Biochemist: A lone tryptophan sits on the β-sheet face of our target, S-adenosylmethionine decarboxylase proenzyme, and a two-helix minibinder is modeled across that face.

The target reads: MTNALGRHVLLEFYGCPPETLTSTDYVEDVLVGAARVSNAHIVNHLFHQFLPYGVSGVVVIEESHYTIHTWPEHGYAAIDLFTCSDDVDVEVAIQYLKDHFKPSKIEKVEVDRGVNFKLEAV

The starting binder reads: GLSEEERLEELMRRNFELRDEAYREARREGPVNSPEFQAGMRRYMRRFDEGLEEIVAALRRRAAARRAS

Backbone model:
Amino acid sequence: MTNALGRHVLLEFYGCPPETLTSTDYVEDVLVGAARVSNAHIVNHLFHQFLPYGVSGVVVIEESHYTIHTWPEHGYAAIDLFTCSDDVDVEVAIQYLKDHFKPSKIEKVEVDRGVNFKLEAV
Amino acid sequence: GLSEEERLEELMRRNFELRDEAYREARREGPVNSPEFQAGMRRYMRRFDEGLEEIVAALRRRAAARRAS
């Protein structure tokens, strides 16, 4: 049994303007911004441009991490928001990401992590 | 061998590949957000987490080292 309860939200952003997904600096600014507005405390981050022109990034927060991978040629971003803290407002982060990557269609999946520990008795 | 930066880059790429595989596999089991999809995602997320854990640990170590210097 893991000792942390967490909330893990997976976002599939479709129809993003390619220019919002191409620049490593912009993608970093947006994901870092999402962490800040959601009340997450950033520990470190790493962003890398891979060929031909997608971006991958991780923002490590005290409460866990946010990740992103982009495919500008498809207008697609795969985003993971994982946190173990109720103080982090994931819905604010999601809205910030929507405002700055401007998807025309979103799939949002919340995957429960450890929320069903309550009945593992002797 | 690979520099630390090259290794972290490879782990980031591999992590997304695992996520993409998990998402596609779960989609084959049911529509997004169906019970079957959710169960599929839980089964696959464990593989995904293993790859990301190394990246996150490395980044936490770097932050700690900077504070100590």
């Amino acid at each position: 049994m893991t000792n942390a309860l967490g909330r893990h939200v997976l976002l599939e952003f479709y129809g993003c303007p390619p220019e919002t997904l191409t620049s490593t600096d912009y993608v970093e600014d947006v994901l870092v911004g999402a962490a800040r507005v959601s009340n997450a405390h950033i520990v470190n981050h790493l962003f890398h441009q891979f060929l031909p022109y997608g971006v991958s990034g991780v923002v490590v927060i005290e409460e866990s991490h946010y990740t992103i991978h982009t495919w500008p040629e498809h207008g697609y971003a795969a985003i993971d928001l994982f946190t173990c803290s109720d103080d982090v407002d994931v819905e604010v982060a999601i809205q910030y990401l929507k405002d700055h990557f401007k998807p025309s269609k979103i799939e949002k999946v919340e995957v429960d992590r450890g929320v069903n520990f309550k009945l593992e008795a002797v | 061998g690979l520099s630390e930066e090259e290794r972290l880059e490879e782990l980031m790429r591999r992590n997304f590949e695992l996520r993409d595989e998990a998402y596609r596999e779960a989609r084959r089991e049911g529509p997004v957000n169906s019970p079957e999809f959710q169960a599929g995602m839980r089964r696959y997320m464990r593989r995904f987490d293993e790859g990301l854990e190394e990246i996150v640990a490395a980044l936490r170590r770097r932050a700690a080292a900077r504070r100590a210097s």

What kind of evidence do we have?

Structural biologist: The complexes are computed models, and every binding outcome is a prediction drawn from them, not a measurement. Substitutions are always in the binder. Each mutant is made from and compared with the reference, the best design so far.

Biochemist: Take E5L/R19K/R42H/L59R. E5 grazes target L46, R19 salt-bridges target E12 and D80, R42 pairs with target D112, and L59 rests on target N44, L46, V58 and V60. Briefly: these substitutions and binding?

Structural biologist: They are predicted to impair it severely, and no reliable placement emerges. Burying a charge at 59 or disturbing the salt bridges could be responsible, but the effects can't be separated.

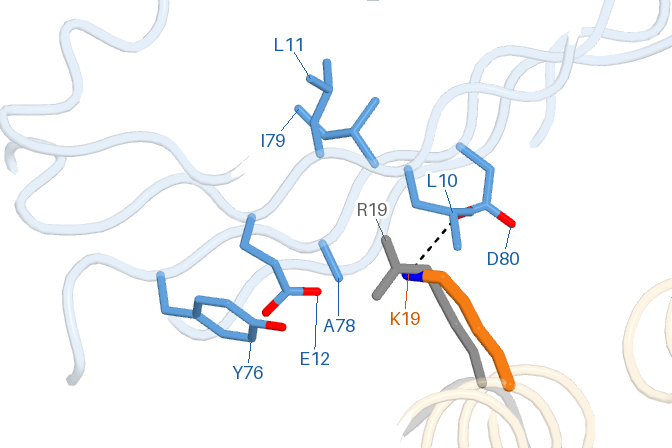
R19K near target E12 and D80, with the old side chain gray, the new one orange and target residues blue. Throughout, dashed lines are the polar contacts of just the one model drawn; the discussion ignores those that don't recur across predictions.

Biochemist: A63 sits against target V43. Gain, loss or no change from A63W?

Structural biologist: A large predicted loss, again without a trustworthy complex. The indole is probably too bulky for that spot.

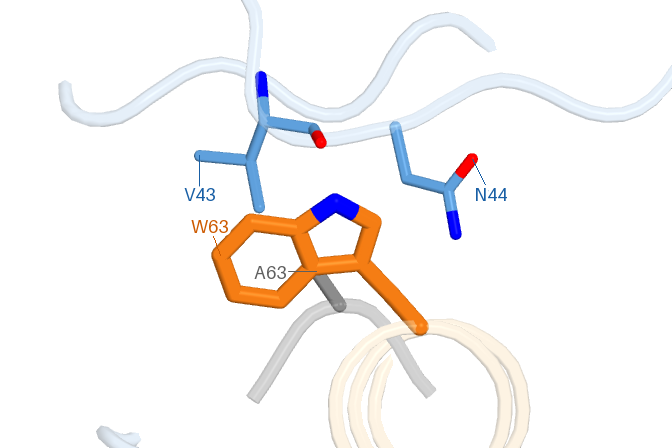
A63W beside target V43 and N44.

Biochemist: Y23 lies on target E12 and hydrogen-bonds to target E107. Does Y23M cost us anything?

Structural biologist: No, it gains predicted binding and becomes the reference. M23 meets target L10, while binder N15 picks up a hydrogen bond to target H69 and binder F16 reaches target Y76. The benefit may come from this broader settling as much as from methionine's own nonpolar contact.

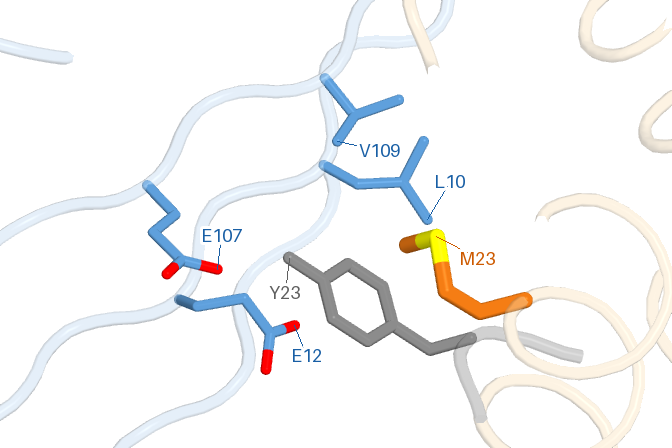
Y23M with target L10, E12 and E107.

Biochemist: M12 touches target L46, S56 and G57. Might M12L be expected to bind more poorly?

Structural biologist: No; predicted binding is similar, and we keep the reference. Leucine trades target L46 for F50, apparently an even exchange of hydrophobic contact.

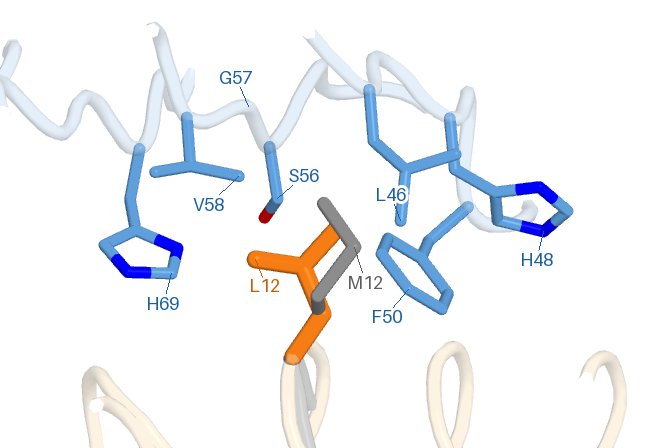
M12L among target L46, F50, S56 and G57.

Biochemist: R60 leans on target V60 and hydrogen-bonds to the target backbone at I61 and S64. What does R60E do to binding?

Structural biologist: It greatly impairs it in the model. Glutamate finds no lasting partner, and binder L59 lets go of target N44. Arginine can donate hydrogen bonds to backbone carbonyls and glutamate's side chain cannot, which probably explains the drop.

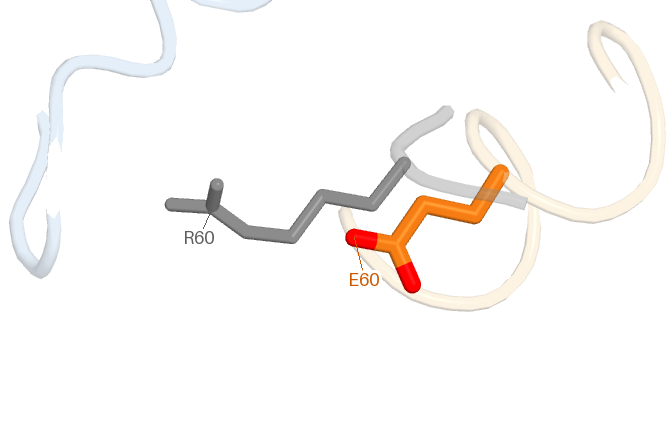
R60E, with the old binder overlaid on the new pose and no target residue near enough to draw.

Biochemist: L8 touches target L46, E9 target H48, F48 target F82, and L52 target H65 and T67. Gain, loss or no change from L8V/E9A/F48D/L52V?

Structural biologist: A heavy computed loss. V8 and A9 keep their partners, but D48 disengages and V52 retains only target H65. Thinner packing over the sheet is a plausible cause, though no substitution is isolated.

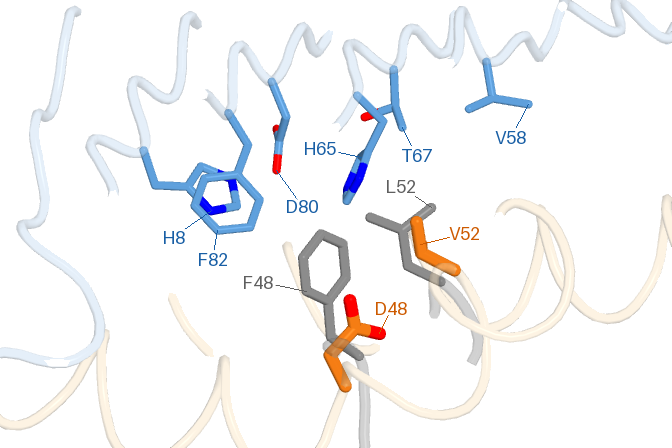
L52V and F48D near target H65, T67, D80 and F82.

Biochemist: Does M12L/Q38K/F48Y cost us anything? M12 and F48 sit as before, and Q38 hydrogen-bonds to the target backbone at E110 and D112.

Structural biologist: No, modeled binding improves, and all three carry forward. L12 again reaches target F50, K38 keeps the bond to target E110, and Y48 contacts target H8 and F82 while hydrogen-bonding to target D80. Since M12L alone is neutral, the other substitutions are likelier contributors; tyrosine offers a hydroxyl without giving up the ring.

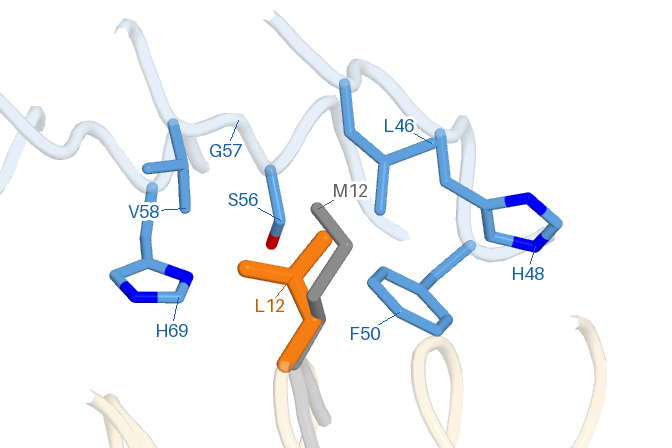
M12L with target F50, S56 and G57.

Biochemist: E9 hydrogen-bonds to target H48 and touches F50 nearby, D20 has no regular partner, V32 skims target E107 and V109, and M41 covers target L10 and V111. Might E9I/D20P/V32I/M41L be expected to bind more poorly?

Structural biologist: No; it is predicted to bind better, making it the reference. I9 lies on target H48, P20 meets the target's tryptophan, W71, I32 settles onto target E107 and V109, and L41 keeps target L10. Added nonpolar contact may outweigh proline's usual cost in a helix and binder N15's lost hydrogen bond, but the credit belongs to the set.

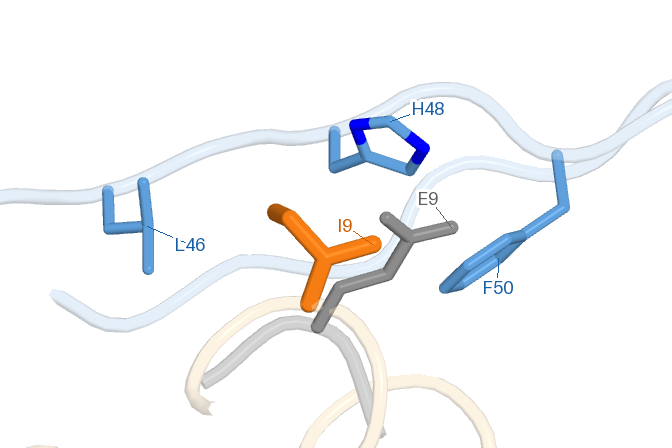
E9I beside target L46, H48 and F50.

Biochemist: F16 now contacts target F50, H69 and W71, M23 touches target E12, and K38 bonds to target E110. Briefly: F16R/M23Y/K38D and binding?

Structural biologist: No appreciable effect is predicted, so the reference stays. R16 keeps those neighbors and adds bonds to the target backbone at Y53 and T70. Y23 regains target E107, while D38 loses its backbone bond. Gains and losses may cancel.

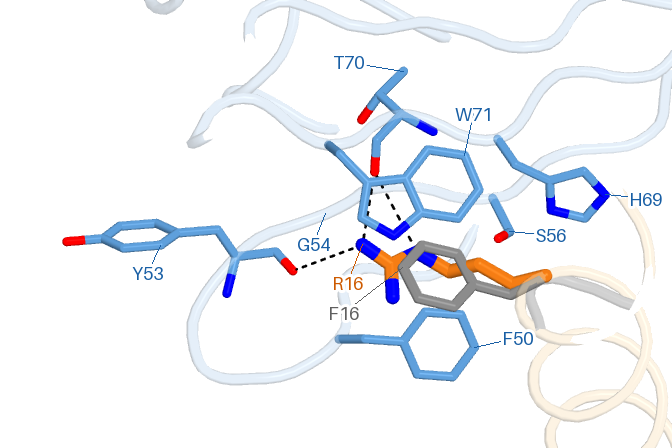
F16R among target F50, Y53, T70 and W71.

Biochemist: I32 rests on target E107 and V109. Gain, loss or no change from reverting it, I32V?

Structural biologist: Essentially no change in the prediction; I32 stays. Valine only brushes those residues, suggesting that isoleucine's extra carbon matters little by itself.

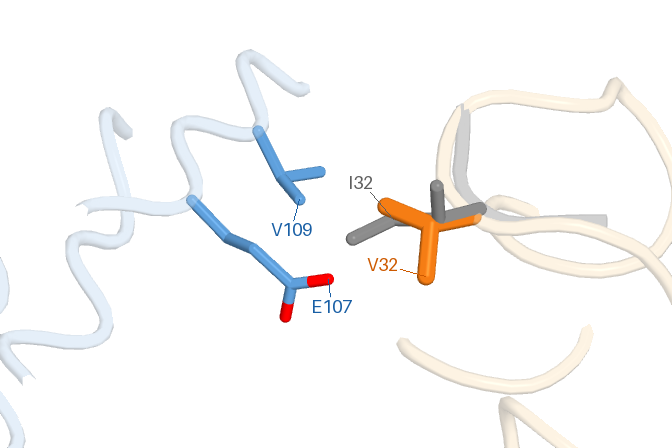
I32V with target E107 and V109.

Biochemist: Does F16A cost us anything, given the ring's contacts with target F50, H69 and W71?

Structural biologist: No cost; computed binding holds, though the reference keeps F16. Alanine touches only target H69, while binder I9 picks up target F50. That may compensate, or the ring may matter less than its contacts suggest.

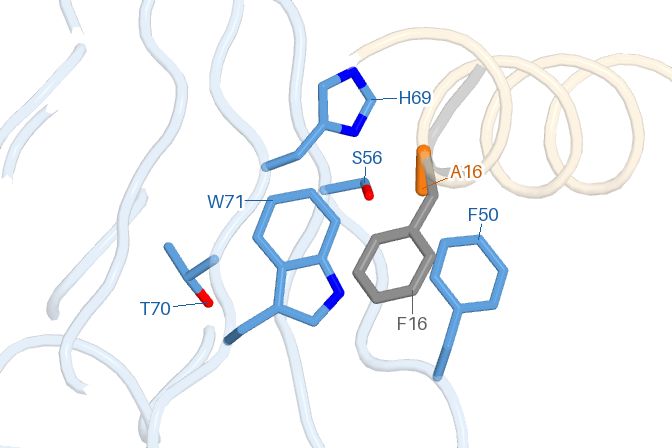
F16A near target F50, H69 and W71.

Biochemist: Is F16W/M23G/R42Y/L59S predicted to bind more poorly? F16 and M23 sit as before, R42 now lacks a stable partner, and L59 nestles against target N44, H45, L46 and V60.

Structural biologist: Yes, far poorer binding is expected. W16 keeps the aromatic neighbors and bonds to the backbone of target T70, but G23 and Y42 hold nothing, and S59 keeps only target N44. Lost hydrophobic packing at 59 and a helix-loosening glycine are both suspects.

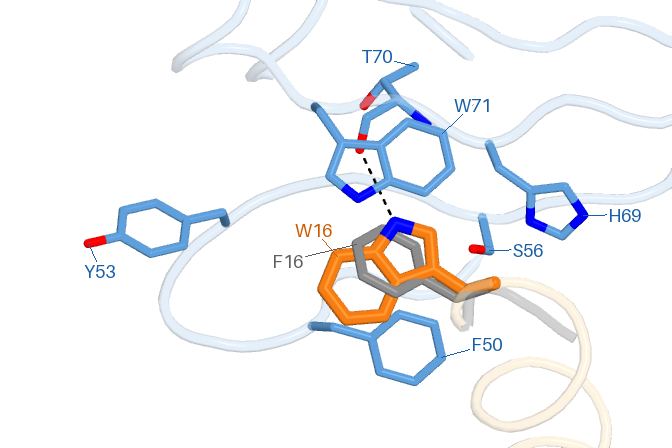
F16W among target F50, H69, T70 and W71.

Biochemist: I9 touches target H48 and R13 target F50; R62 and A63 graze target N44, the alanine also V43. What does I9L/R13Y/R62A/A63L do to binding?

Structural biologist: It impairs it, by the prediction. The new residues keep much the same partners, with L63 pressing on target V43. However, binder F16 loses target F50 and binder R60 loses its bond to target S64. Bulk at 63 might nudge the helix, echoing A63W, but it isn't tested alone here.

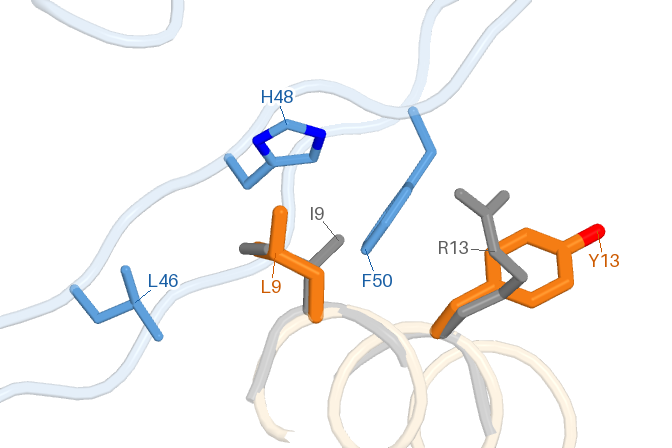
I9L and R13Y beside target H48 and F50.

Biochemist: Gain, loss or no change from I9E/M23L/F37I/L59Q? F37 lies on target V109, while I9, M23 and L59 contact target H48, E12 and the L46/V60 patch, respectively.

Structural biologist: A large modeled loss, and the binder shifts. E9 moves to target F50, L23 adds target V109, and I37 comes away. Q59 hydrogen-bonds to target N44 but leaves H45 and L46 on that strand. A polar residue may suit this patch poorly, though the shift makes blame hard to assign.

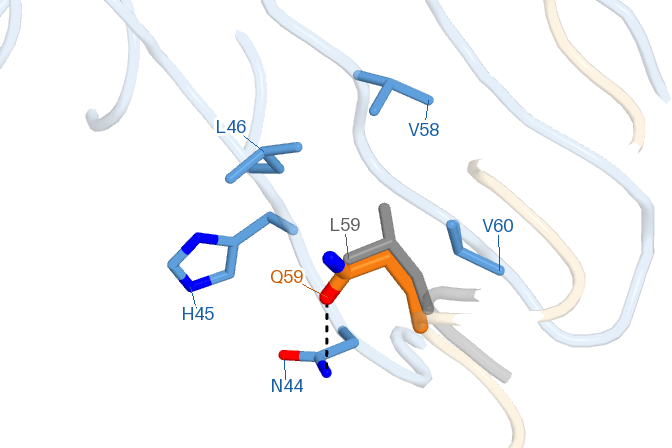
L59Q near target N44, H45, L46 and V60.

Biochemist: Does L59M alone cost us anything on that patch?

Structural biologist: No cost is predicted, and the reference is unchanged. Methionine keeps target N44, L46 and V60, along with its backbone's hydrogen bond to the asparagine. A nonpolar chain of similar size seems sufficient.

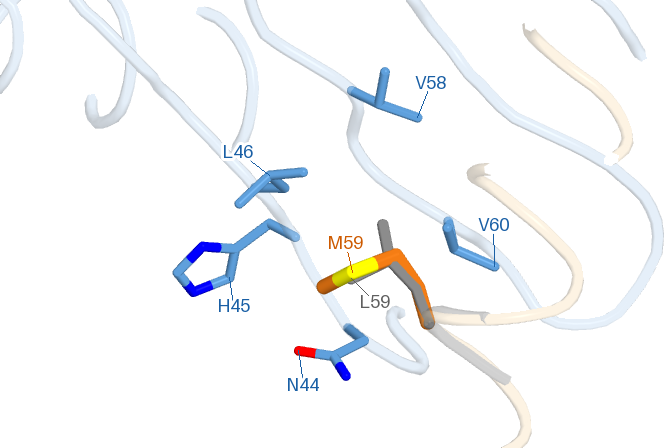
L59M against target N44, L46 and V60.

Biochemist: M23 touches target E12, R27 bonds to target Y14 and E107, M45 skims target H8, L10 and D80, and R60 grips the target backbone. Might M23N/R27H/M45I/R60Y be expected to bind more poorly?

Structural biologist: Yes, much poorer binding is predicted. N23 stays on target E12 and I45 finds target V111, but H27 has only a hydrogen bond to target E107 where there was a salt bridge. Y60 lies on target V43 and V60 without the backbone bonds. Their loss fits R60E, although the other substitutions may contribute.

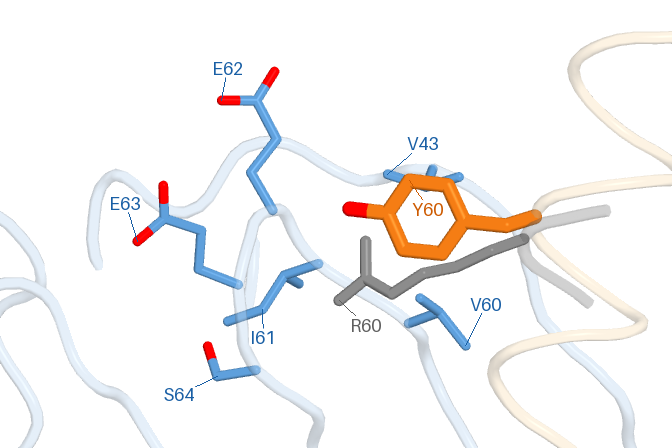
R60Y with target V43, V60, I61 and S64.

Biochemist: E5 and M45 make only their glancing contacts, and Y48 now hydrogen-bonds to target T67 and H69. Briefly: E5D/M45K/Y48K and binding?

Structural biologist: Predicted binding is impaired. D5 has no persistent contact. K48 keeps target T67 and salt-bridges target D80 but loses target H69, while K45 lands beside target R113. Repulsion there, or the missing ring, may outweigh the new ion pair.

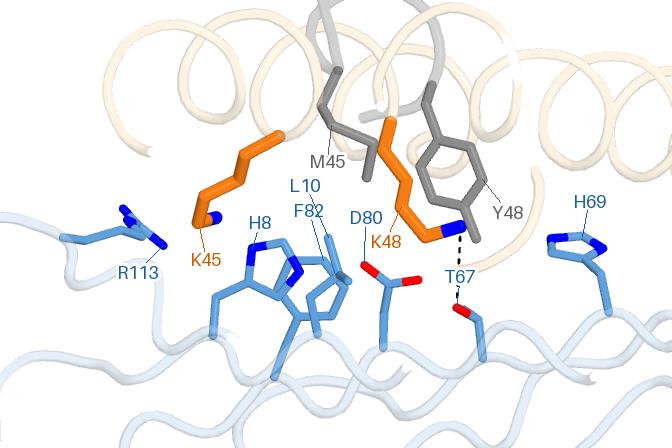
Y48K and M45K near target T67, H69, D80 and R113.

Biochemist: L52 sits among target V58, H65, T67 and F82. Gain, loss or no change from L52W?

Structural biologist: No real change is computed, so leucine stays. Tryptophan keeps target V58 and T67 and adds H69, while binder Y48 switches a hydrogen bond from target T67 to D80. This region seems able to rearrange around a larger side chain.

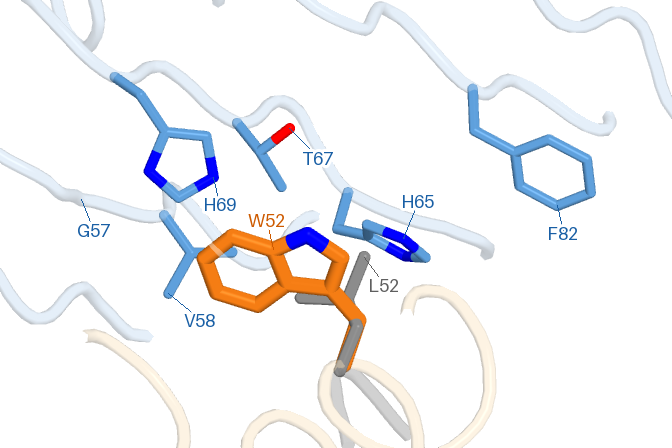
L52W among target V58, H65, T67 and H69.

Biochemist: Which design comes out best overall?

Structural biologist: The one carrying E9I/M12L/D20P/Y23M/V32I/Q38K/M41L/F48Y. It is predicted to bind far better than the start, with a confidently modeled interface.

Its sequence is: GLSEEERLIELLRRNFELRPEAMREARREGPINSPEFKAGLRRYMRRYDEGLEEIVAALRRRAAARRAS

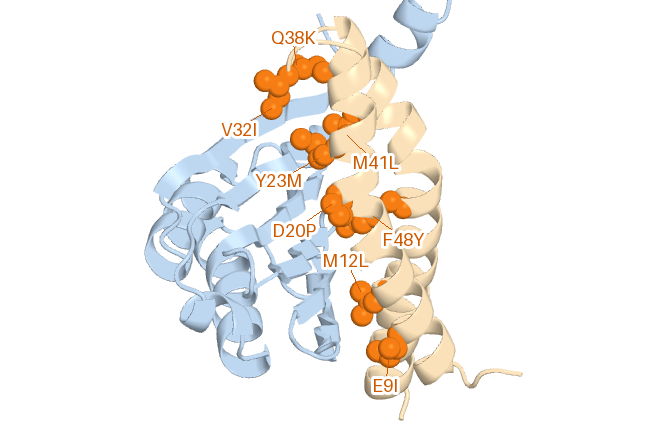
The whole final complex, with the target pale blue, the binder pale orange and side chains that differ from the start as orange spheres.

Biochemist: So what does this target want from a binder?

Structural biologist: The predictions favor broad nonpolar coverage of the sheet, secured by well-placed polar bonds. Arginine at binder 60, bonding to the target backbone, has the clearest support. Nearby, they favor leucine or methionine at 59, a small residue at 63 and a sizable hydrophobe at 52. Methionine at 23 is the one gain seen in isolation; tyrosine at 48 and nonpolar residues at 9, 20 and 41 are favored as parts of groups.

The best model also retains salt bridges from binder R19 to target E12 and D80, binder R27 to target E107, and binder D49 to target R113, though none is tested alone. Binder positions 12, 16 and 32 tolerate the substitutions made singly.

The predictions argue against glutamate at binder 60 and bulk at 63. Less certainly, since the evidence comes from combined substitutions, they disfavor polar residues at 59, charges in place of the ring at 48, glycine at 23, and a positive charge at 45 beside target R113.